Nanobody substitutions at the surface of an elephant-family protein

The target is chromosome 7 open reading frame 50 from Elephantidae, the elephant family; the chain used may be one domain of it.

Target sequence: APSLSPGEQRTLERKLKKERKKEEKQRLREAGSQPAPQTPATPTPVPSGATLALDYLCSWAQKHQDWKFQKTRQTWLLVNMYDSDKVPDEHFPTLLAYLEGLKGQARELTVQKAEARMQALDEAGAGNPDPLLLGQVQRVRQVLQLLS

Starting nanobody sequence: QVQLVESGGGVVQPGRSLRLSCAASGSISNIEVIGWYRQAPGKQRELVASILVSSGRTNYADSVKGRFTISRDNSKNTMYLQMNSLKPEDTAVYYCYALEFDDSLSRLVKFGKYWGQGTQVTVSS

Folding the sequences together gives this model.
Amino acid sequence: APSLSPGEQRTLERKLKKERKKEEKQRLREAGSQPAPQTPATPTPVPSGATLALDYLCSWAQKHQDWKFQKTRQTWLLVNMYDSDKVPDEHFPTLLAYLEGLKGQARELTVQKAEARMQALDEAGAGNPDPLLLGQVQRVRQVLQLLS
Amino acid sequence: QVQLVESGGGVVQPGRSLRLSCAASGSISNIEVIGWYRQAPGKQRELVASILVSSGRTNYADSVKGRFTISRDNSKNTMYLQMNSLKPEDTAVYYCYALEFDDSLSRLVKFGKYWGQGTQVTVSS
């Protein structure tokens, strides 16, 4: 199976991180007068990537008029959705509803990664499963049931 | 590739303490879980303690809760297992282990399950 070299992985990670920073900065500037872009003289707290992605998801679910697709927010959700410390359980049903609408390559990749992660979790849990991973197992099953 | 090297095992009397170390090297940026398993003679390998790297959340087997503490030193890429109030039932080979999940933009999730060589802990009078 094809895989990325360590150098290619680091380059891709830097590109994703740089893109996230650019979109986060752009979002703050585009948020309008209430959370307006700020002057350098008075620092304003910058929301975390988690906060931005969960706000993105919740705004989508509430059909907020200002909601727009943001690749960086979707990517964050897809990368972190199996970690209940990053995507809390209270938000996971909403995330599943969002995933149901995935199309094309994003959907195909999500399924392929979920299948690979399920296989890895089965291997990791053979004999004496680690309770720290049980939440991931449940989430991966839900994703596969939904999208396959 | 990840390499794990344990140290700190030995022979001790019941009630005493040992501290195990696990030094990690190589491509460790995608490690999600690190921890310790043990295997007593004639028994299956069992989970002792583990840490989720992202949050620091820990898990302990019931048989060691309150006696063992798992911790990390990120500056040295080293994980520790402090084992207090040791009992003969704790006699086993202890293995450091790590789980790697690299699911960036690759179509395939790179999965790695890595074990150390094991270190013997013997608790006897």
């Amino acid at each position: 199976a094809p895989s990325l070299s360590p150098g290619e992985q680091r380059t891709l990670e830097r590109k994703l991180k740089k893109e996230r920073k650019k979109e986060e900065k752009q979002r703050l500037r585009e948020a309008g007068s209430q959370p307006a872009p700020q002057t350098p003289a008075t620092p304003t707290p910058v929301p975390s990537g988690a906060t931005l992605a969960l706000d993105y998801l919740c705004s989508w679910a509430q059909k907020h008029q200002d909601w727009k697709f943001q690749k960086t927010r979707q990517t964050w959700l897809l990368v972190n959705m199996y970690d209940s410390d990053k995507v809390p359980d209270e938000h996971f049903p909403t995330l599943l509803a969002y995933l149901e609408g995935l199309k094309g390559q994003a959907r195909e990749l999500t399924v392929q990664k979920a299948e690979a992660r399920m296989q890895a979790l089965d291997e990791a849990g053979a004999g004496n499963p680690d309770p720290l991973l049980l939440g991931q197992v449940q989430r991966v099953r839900q994703v596969l049931q939904l999208l396959s | 590739q990840v390499q794990l090297v344990e140290s700190g095992g030995g022979v001790v009397q019941p009630g005493r303490s040992l501290r195990l170390s696990c030094a990690a090297s190589g491509s460790i940026s995608n490690i999600e879980v690190i921890g310790w398993y043990r295997q007593a003679p004639g028994k299956q390998r069992e989970l002792v303690a583990s840490i989720l790297v992202s949050s620091g959340r820990t898990n302990y087997a019931d048989s060691v809760k309150g006696r063992f503490t798992i911790s990390r030193d990120n500056s040295k890429n080293t994980m520790y297992l402090q084992m207090n109030s040791l009992k003969p039932e704790d006699t086993a080979v202890y293995y450091c282990y790590a789980l790697e999940f690299d699911d960036s933009l690759s179509r395939l999730v790179k999965f790695g399950k890595y074990w150390g060589q094991g270190t013997q802990v013997t608790v006897s009078s």

Residues are numbered sequentially along each chain, so antibody numbering schemes do not apply. Every structure and every effect on binding described here was computed by a structure prediction model; none was measured.

The starting nanobody meets the target in two main areas. CDR2 faces acidic loop residues and a nonpolar patch: binder Ser50 hydrogen-bonds to target Asp130, binder Ser54 to target Asp83 and binder Ser55 to target Asp85, while binder Arg57 forms a salt bridge with target Asp85. Binder Leu52 and Asn59 lie against target Leu132. CDR3 runs along a helix of the target, where binder Phe101 rests on target Arg117 and Ala120, binder Asp103 pairs with target Arg117, and binder Val109 sits by target Lys113 and Ala116. Binder Glu32, in CDR1, also forms a salt bridge with target Arg117.

Each variant below changes a few binder residues at once and is compared with the running best. Before reading on from the named substitutions, try to guess the result.

Variant 1. The substitutions are S50G and I51L in CDR2 and L105S in CDR3. Predicted binding is weaker, so the starting design remains the running best. Ser50 hydrogen-bonds to target Asp130, whereas Gly50 only grazes Asp130 and Leu132. Position 51 keeps a marginal contact with target Leu132. Ser105 gains a backbone hydrogen bond to target Lys113, and binder Glu32 gains a hydrogen bond to target Gln136, but binder Leu52 no longer rests on Leu132. Glycine has no side chain to offer Asp130, which may contribute to the loss.

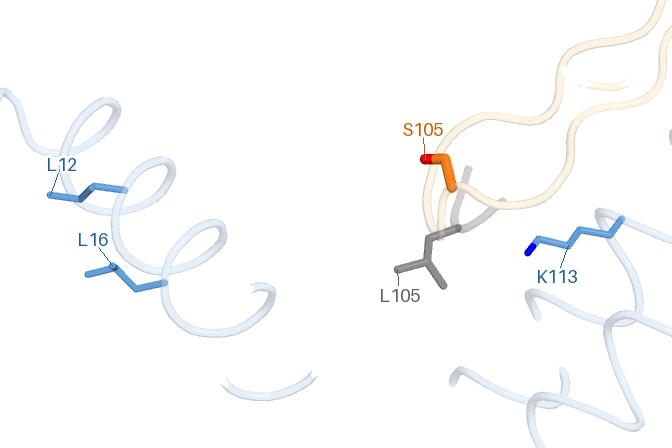
Close-up of L105S, with the old side chain in gray, the new one in orange and the target's Leu12, Leu16 and Lys113 in blue. Only one of the repeated predictions is pictured each time, with dashes for its possible hydrogen bonds; the text follows the consensus of the predictions, so the two can differ.

Variant 2. Two CDR3 residues change: D102R and S106G. The modelled interaction comes out about the same, and neither substitution is carried forward. Position 102 has no lasting contact with the target as Asp or as Arg, and position 106 makes only slight contact near target Leu109 and Lys113 in both forms. The binder does settle differently: Phe101 gains contact with target Leu121, while Leu52 loses Leu132 and Asp103 loses its backbone hydrogen bond to Lys113. Since both changed residues sit at the margin of the interface, a small effect is plausible.

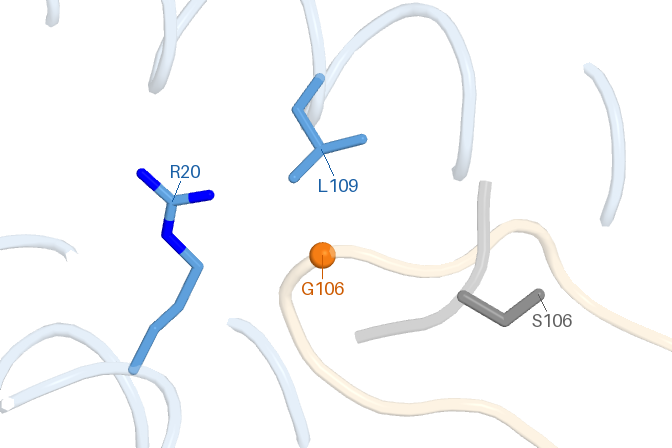
Close-up of S106G near the target's Arg20 and Leu109, with the old binder laid onto the new pose.

Variant 3. This one combines S55R in CDR2 with D103I and L105S in CDR3. Predicted binding is weaker, and the running best stays as it was. Arg55 replaces the serine's hydrogen bond to target Asp85 with a salt bridge, a sensible match of opposite charges. Elsewhere, Ile103 keeps only a slight contact with target Arg117, where Asp103 had a salt bridge as well as contacts with Lys113. As the pose shifts, Leu52 and Arg57 both come away from target Leu132, and Ser54 loses its hydrogen bond to Asp83. The new salt bridge may simply not make up for these combined losses.

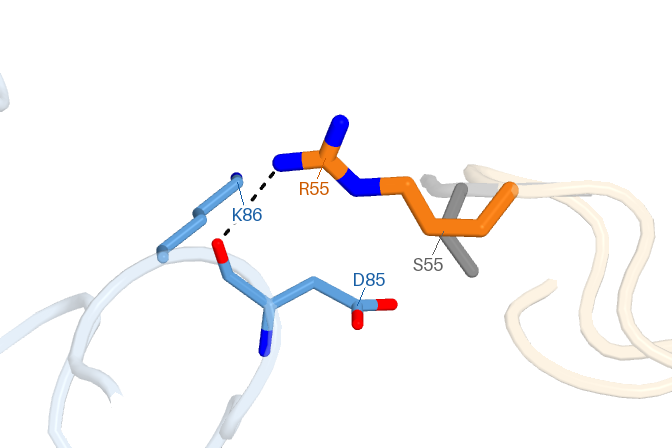
Close-up of S55R beside the target's Asp85 and Lys86.

Variant 4. The substitutions are F101W and D103Y, both in CDR3. The modelled interaction is about as strong as before, so the running best does not change. Trp101 still lies against target Arg117 but exchanges Ala120 for Tyr82. Tyr103 gives up the salt bridge with Arg117 and rests on target Arg20 and Val79 instead. In the shifted pose, binder Asp102 forms a salt bridge with target Lys113, and binder Asn30 and Glu32 gain hydrogen bonds to Arg20 and Gln136. Binder Leu99 and Val109 lose some of their contacts with alanines. Gains and losses may roughly cancel, with an aromatic residue kept at 101.

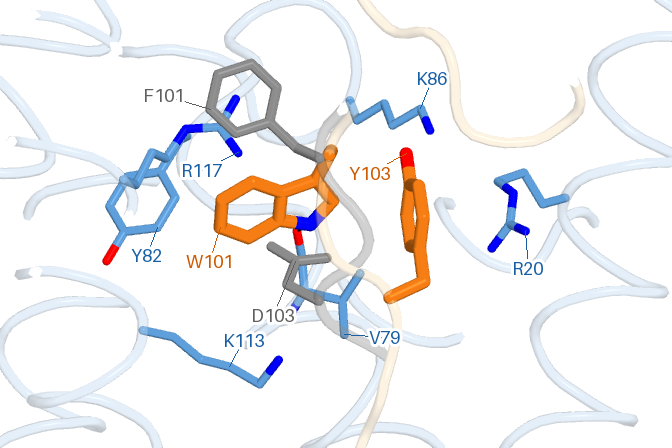
Close-up of F101W and D103Y around the target's Arg20, Val79, Tyr82, Lys86, Lys113 and Arg117, with the old binder laid onto the new pose.

Variant 5. V33Y in CDR1 is paired with S106E in CDR3. Predicted binding is stronger, and both substitutions are carried forward in a new running best. Val33 made only slight contact with target Asp130 and Leu133; Tyr33 hydrogen-bonds to Asp130 and lies against both residues. Glu106 still just brushes target Leu109. The pose shifts, bringing a hydrogen bond from binder Asn59 to Asp130 and a salt bridge from binder Lys113 to target Glu123, while framework Tyr37 loses its hydrogen bond to the target's backbone. Tyrosine, being both aromatic and polar, plausibly suits a spot where an acid adjoins a leucine, although the pair was tested together.

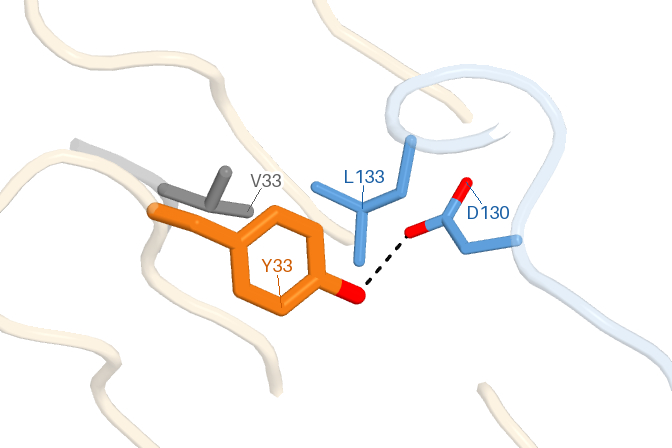
Close-up of V33Y beside the target's Asp130 and Leu133.

Variant 6. Three CDR3 residues change: L99D, F101Y and D103S. Predicted binding is much weaker, and the running best is kept. Leu99 sat lightly among target Ala120, Leu121, Ala124 and Leu133; Asp99 instead forms a salt bridge with target Arg117. Tyr101 leaves Arg117 and Ala120 for Val79, where it also hydrogen-bonds to the backbone. Ser103 gives up the salt bridge that Asp103 had with Arg117. Placing a charge at 99, close to nonpolar residues, is a likely cost, but the other two substitutions may share the blame.

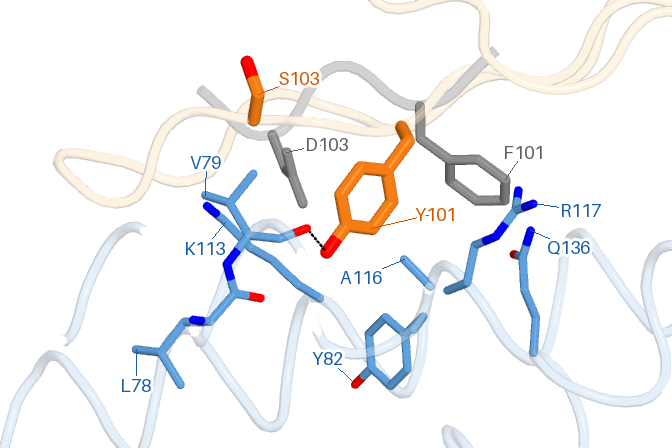
Close-up of F101Y and D103S among the target's Leu78, Val79, Tyr82, Lys113, Ala116, Arg117 and Gln136.

Variant 7. Y97H and L99M both fall in CDR3. The modelled interaction is essentially unchanged, and the running best stands. Tyr97 had rested on target Ala124, but His97 makes no lasting contact. Met99, in turn, fits more firmly against target Ala120, Leu121 and Ala124 than Leu99 did. Methionine is nonpolar like leucine, so it probably suits this patch, and its added contact may offset what is lost at 97.

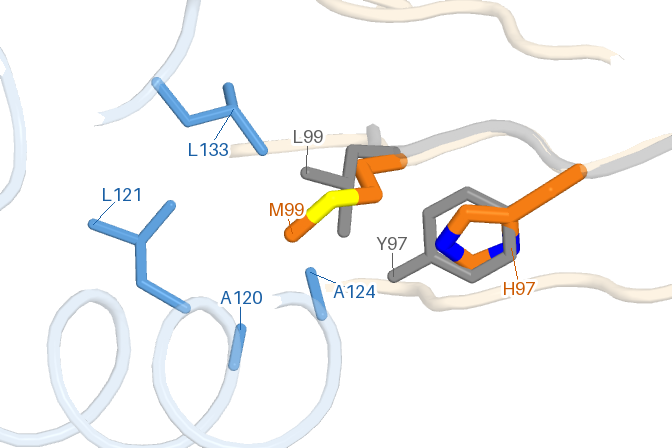
Close-up of Y97H and L99M near the target's Ala120, Leu121, Ala124 and Leu133, with the old binder laid onto the new pose.

Variant 8. The next pair is E106Y and F111K, again in CDR3. Predicted binding holds level, so neither substitution is adopted. Tyr106 lies against target Lys71, where Glu106 had only brushed Leu109. Lys111 loses the contacts Phe111 made with target Ala116 and Ala120. Meanwhile target Lys113 gains several partners: a salt bridge with binder Asp102, a hydrogen bond with Ser104 and one from the backbone of Arg107. These additions may compensate for the lost phenylalanine contacts.

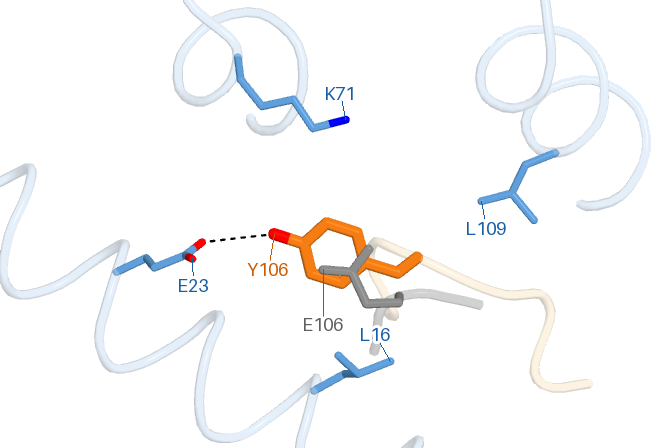
Close-up of E106Y around the target's Leu16, Glu23, Lys71 and Leu109, with the old binder laid onto the new pose.

Variant 9. S50L in CDR2 is combined with E106N in CDR3. Predicted binding is far weaker, and the running best is retained. The model does not settle on a trustworthy arrangement, so no new contacts can be read for either residue. In the running best, Ser50 hydrogen-bonds to target Asp130 and Glu106 has only a slight contact with Leu109. A bulky nonpolar leucine is a poor chemical match for Asp130, which is a reasonable suspicion rather than a demonstrated cause.

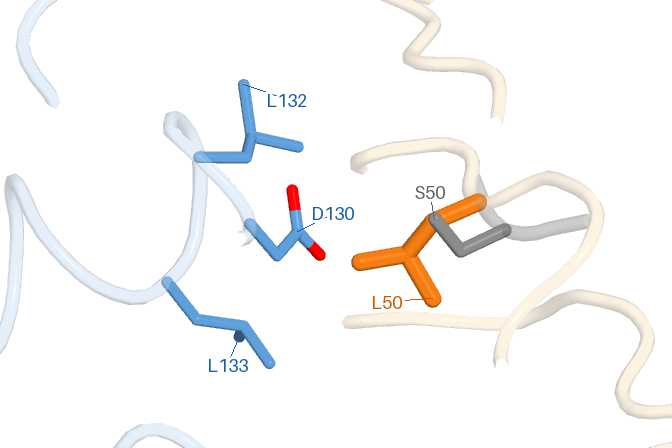
Close-up of S50L near the target's Asp130, Leu132 and Leu133.

Variant 10. V109F and F111A change two nearby CDR3 residues. The modelled interaction gets stronger, and both substitutions join the running best. Val109 had no lasting contact in the previous pose; Phe109 rests on target Lys113 and Ala116. Ala111 keeps contact with Ala116 but gives up Ala120. The larger aromatic side chain at 109 probably covers more of the helix, while 111 appears able to manage with a small one. The two effects are not separated.

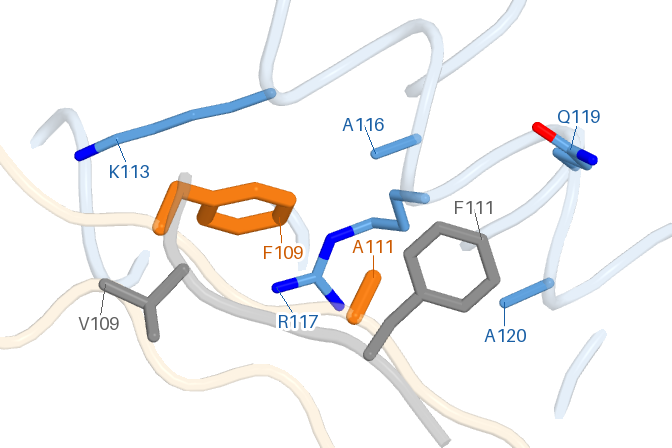
Close-up of V109F and F111A beside the target's Lys113, Ala116, Arg117, Gln119 and Ala120.

Variant 11. The substitutions are V53S in CDR2 and D103N in CDR3. Predicted binding is about equal, and the running best is unchanged. Position 53 has no lasting contact in either form. Asn103 remains against target Val79 and adds a hydrogen bond to Arg117, while the backbone of binder Asp102 gains one to Lys113. The contacts alone do not explain why these additions bring no predicted benefit.

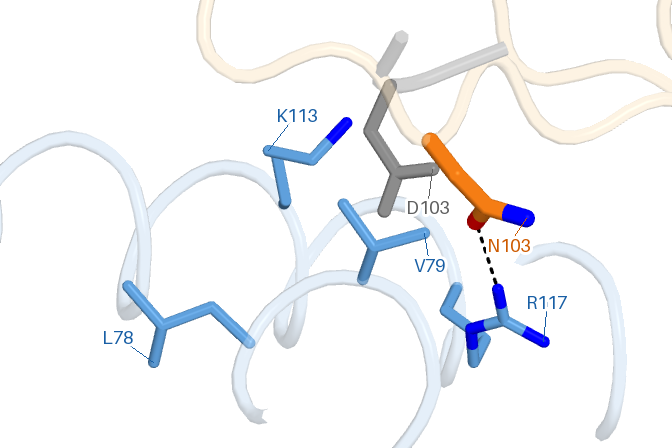
Close-up of D103N near the target's Leu78, Val79, Lys113 and Arg117.

Variant 12. Here Y33M in CDR1 accompanies T58V in CDR2. Predicted binding is weaker, and Tyr33 and Thr58 stay in the running best. Met33 still lies against target Asp130 and Leu133, and adds Leu132, but the hydrogen bond to Asp130 is gone. Position 58 has the same faint contact with Leu132 before and after. The shifted pose also loses the salt bridge between binder Lys113 and target Glu123. Methionine can cover the leucines but cannot replace tyrosine's hydrogen bond, which may be part of the loss.

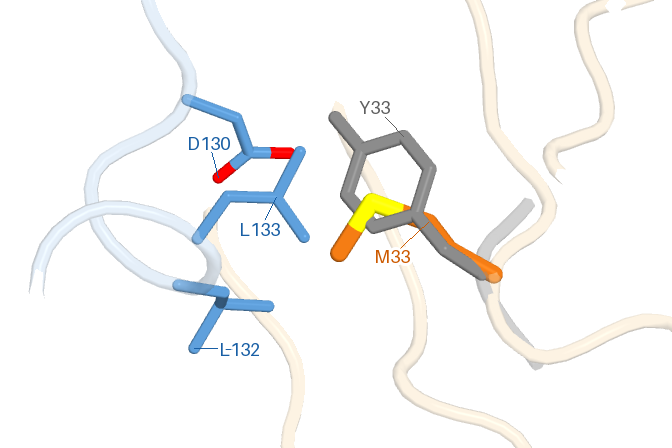
Close-up of Y33M beside the target's Asp130, Leu132 and Leu133, with the old binder laid onto the new pose.

Variant 13. L99E and R107F are both CDR3 substitutions. The modelled interaction becomes much weaker, and neither is kept. Leu99 rested on target Leu133; Glu99 has no lasting contact. Phe107 finds target Glu13 and gains a backbone hydrogen bond to Lys113, and binder Asp102 pairs with Lys113. Against that, binder Glu32 loses its salt bridge with Arg117, Ser54 its hydrogen bond to Asp83, and Phe101 its contact with Ala120. A charged glutamate is likely unsuited to the nonpolar surroundings of position 99, though R107F may also contribute.

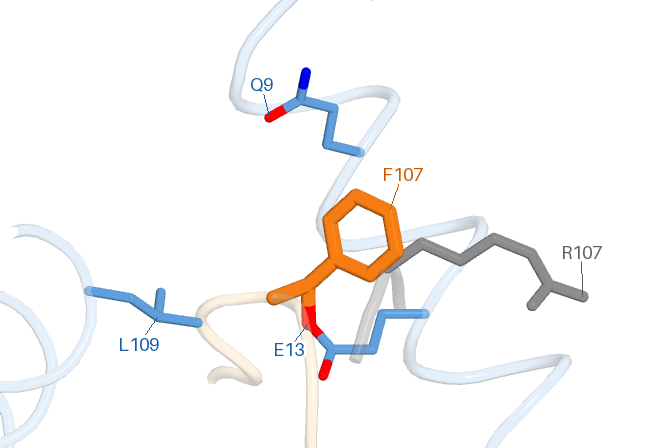
Close-up of R107F near the target's Gln9, Glu13 and Leu109, with the old binder laid onto the new pose.

Variant 14. Three CDR3 residues change together: L105G, L108F and G112N. Predicted binding is stronger, and all three substitutions enter the new running best. Their own contacts are modest: Gly105 skims target Thr75, Val79 and Lys113, Phe108 has no lasting contact, and Asn112 lightly meets Ala120. The clearer differences lie at unchanged residues, where binder Asp103 forms a salt bridge with target Lys113 and binder Glu106 forms one with Lys71. Ser54 loses its hydrogen bond to Asp83. The added pairing of opposite charges may underlie the gain, but which substitution matters most remains unknown.

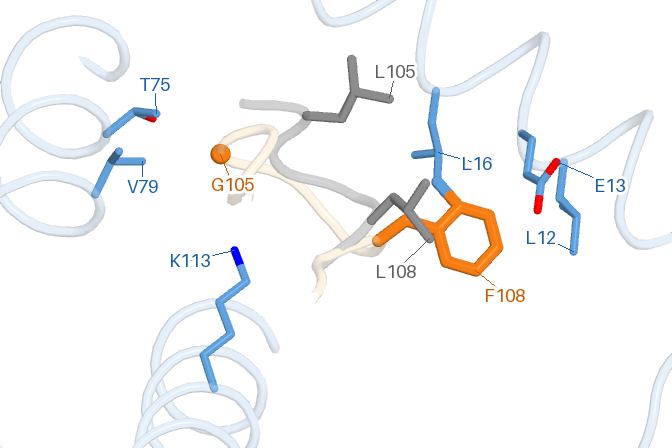
Close-up of L105G and L108F around the target's Leu12, Glu13, Leu16, Thr75, Val79 and Lys113, with the old binder laid onto the new pose.

Variant 15. L52Y and R57D are both in CDR2. Predicted binding is weaker, and the running best keeps Leu52 and Arg57. Tyr52 moves its contact from target Leu132 to Leu133. Asp57 loses the salt bridge that Arg57 makes with target Asp85 and only skims Leu132. Replacing a positive charge with a negative one opposite an aspartate is probably unfavorable, while the share due to L52Y is unclear.

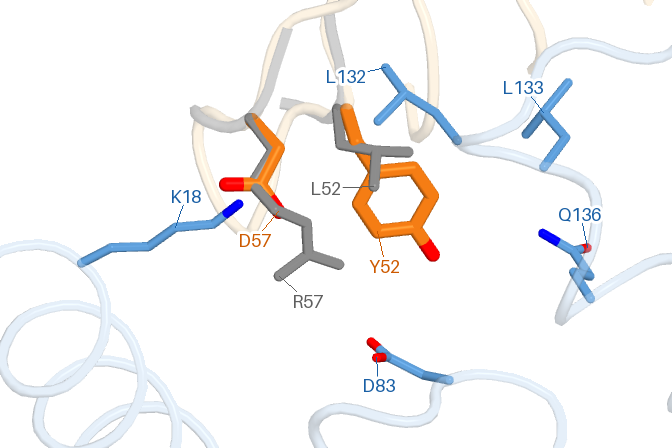
Close-up of L52Y and R57D near the target's Lys18, Asp83, Leu132, Leu133 and Gln136, with the old binder laid onto the new pose.

Variant 16. F101M and K113R alter two CDR3 positions. The modelled interaction gets weaker, and the running best is unchanged. Phe101 touches target Arg117, Ala120 and Leu121; Met101 keeps only Arg117. Arg113 gains a good deal, including a salt bridge with target Glu123 and a hydrogen bond to the backbone of Gln119, and Ser54 regains its bond to Asp83. Binder Asp103, however, loses contact with Val79. Exchanging an aromatic ring for a flexible methionine may cost more than the new polar contacts return.

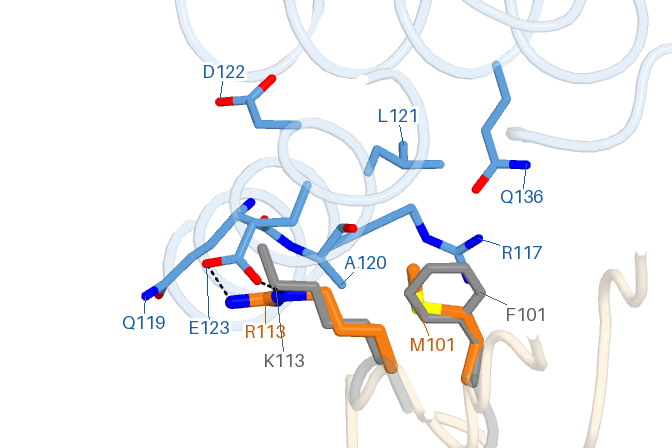
Close-up of F101M and K113R among the target's Arg117, Gln119, Ala120, Leu121, Asp122, Glu123 and Gln136.

Variant 17. N30S and Y33A in CDR1 come with F109V in CDR3. Predicted binding is far weaker, and none of the three is adopted. Position 30 has no lasting contact either way. Ala33 loses the hydrogen bond to target Asp130 and keeps only a trace of contact with Leu133. Val109 still meets Lys113 but not Ala116. New contacts from binder Tyr37 and Asn59 do not rescue the result. Shrinking two aromatic side chains at once probably removes useful contact, though the contribution of each is not resolved.

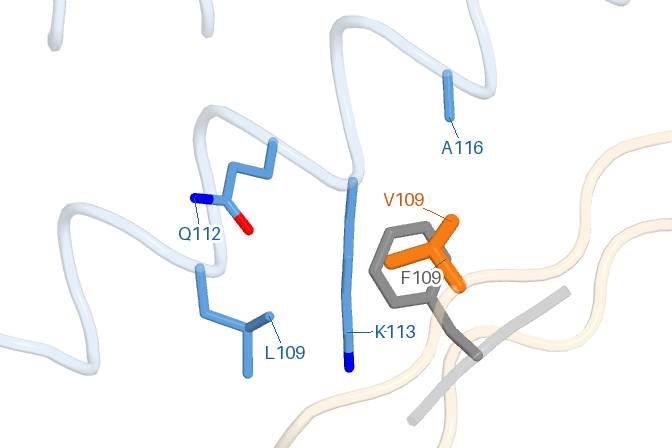
Close-up of F109V beside the target's Leu109, Gln112, Lys113 and Ala116.

The overall best is therefore the design from variant 14, which carries V33Y, L105G, S106E, L108F, V109F, F111A and G112N. Its predicted binding is much stronger than that of the starting nanobody, and the model is confident in the interface.

Final nanobody sequence: QVQLVESGGGVVQPGRSLRLSCAASGSISNIEYIGWYRQAPGKQRELVASILVSSGRTNYADSVKGRFTISRDNSKNTMYLQMNSLKPEDTAVYYCYALEFDDSGERFFKANKYWGQGTQVTVSS

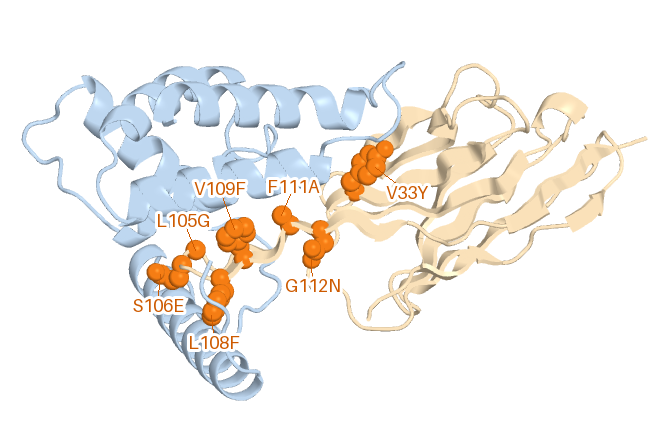
The whole final complex, with the target in pale blue, the binder in pale orange and the side chains that differ from the start as orange spheres.

What does this target want from a binder? The predictions favor a CDR1 and CDR2 surface that answers target Asp130 with hydrogen bonds and nearby Leu132 and Leu133 with nonpolar contact. Tyr33 does both, and variants with Met or Ala there fare worse. Ser50 suits the same aspartate; Gly and Leu both accompany losses. Arg57 matches the charge of target Asp85, so an acid is best avoided there.

Along the helix, position 99 favors a nonpolar side chain: Met is tolerated, whereas both variants with an acid fall sharply. Position 101 favors a broad aromatic, with Phe and Trp holding up better than Met; Tyr was tried only alongside L99D. Phe109 appears preferable to Val, while 111 does not need a large side chain. Acids at 103 and 106 can pair with target Lys113 and Lys71, yet neither is shown to be essential, since Tyr or Asn at 103 and Tyr at 106 leave the prediction level.

Because every variant changes several residues, these preferences are best treated as leads to test one substitution at a time. A new salt bridge or hydrogen bond is not enough by itself: the predictions favor polar contacts that are added without giving up the nonpolar ones.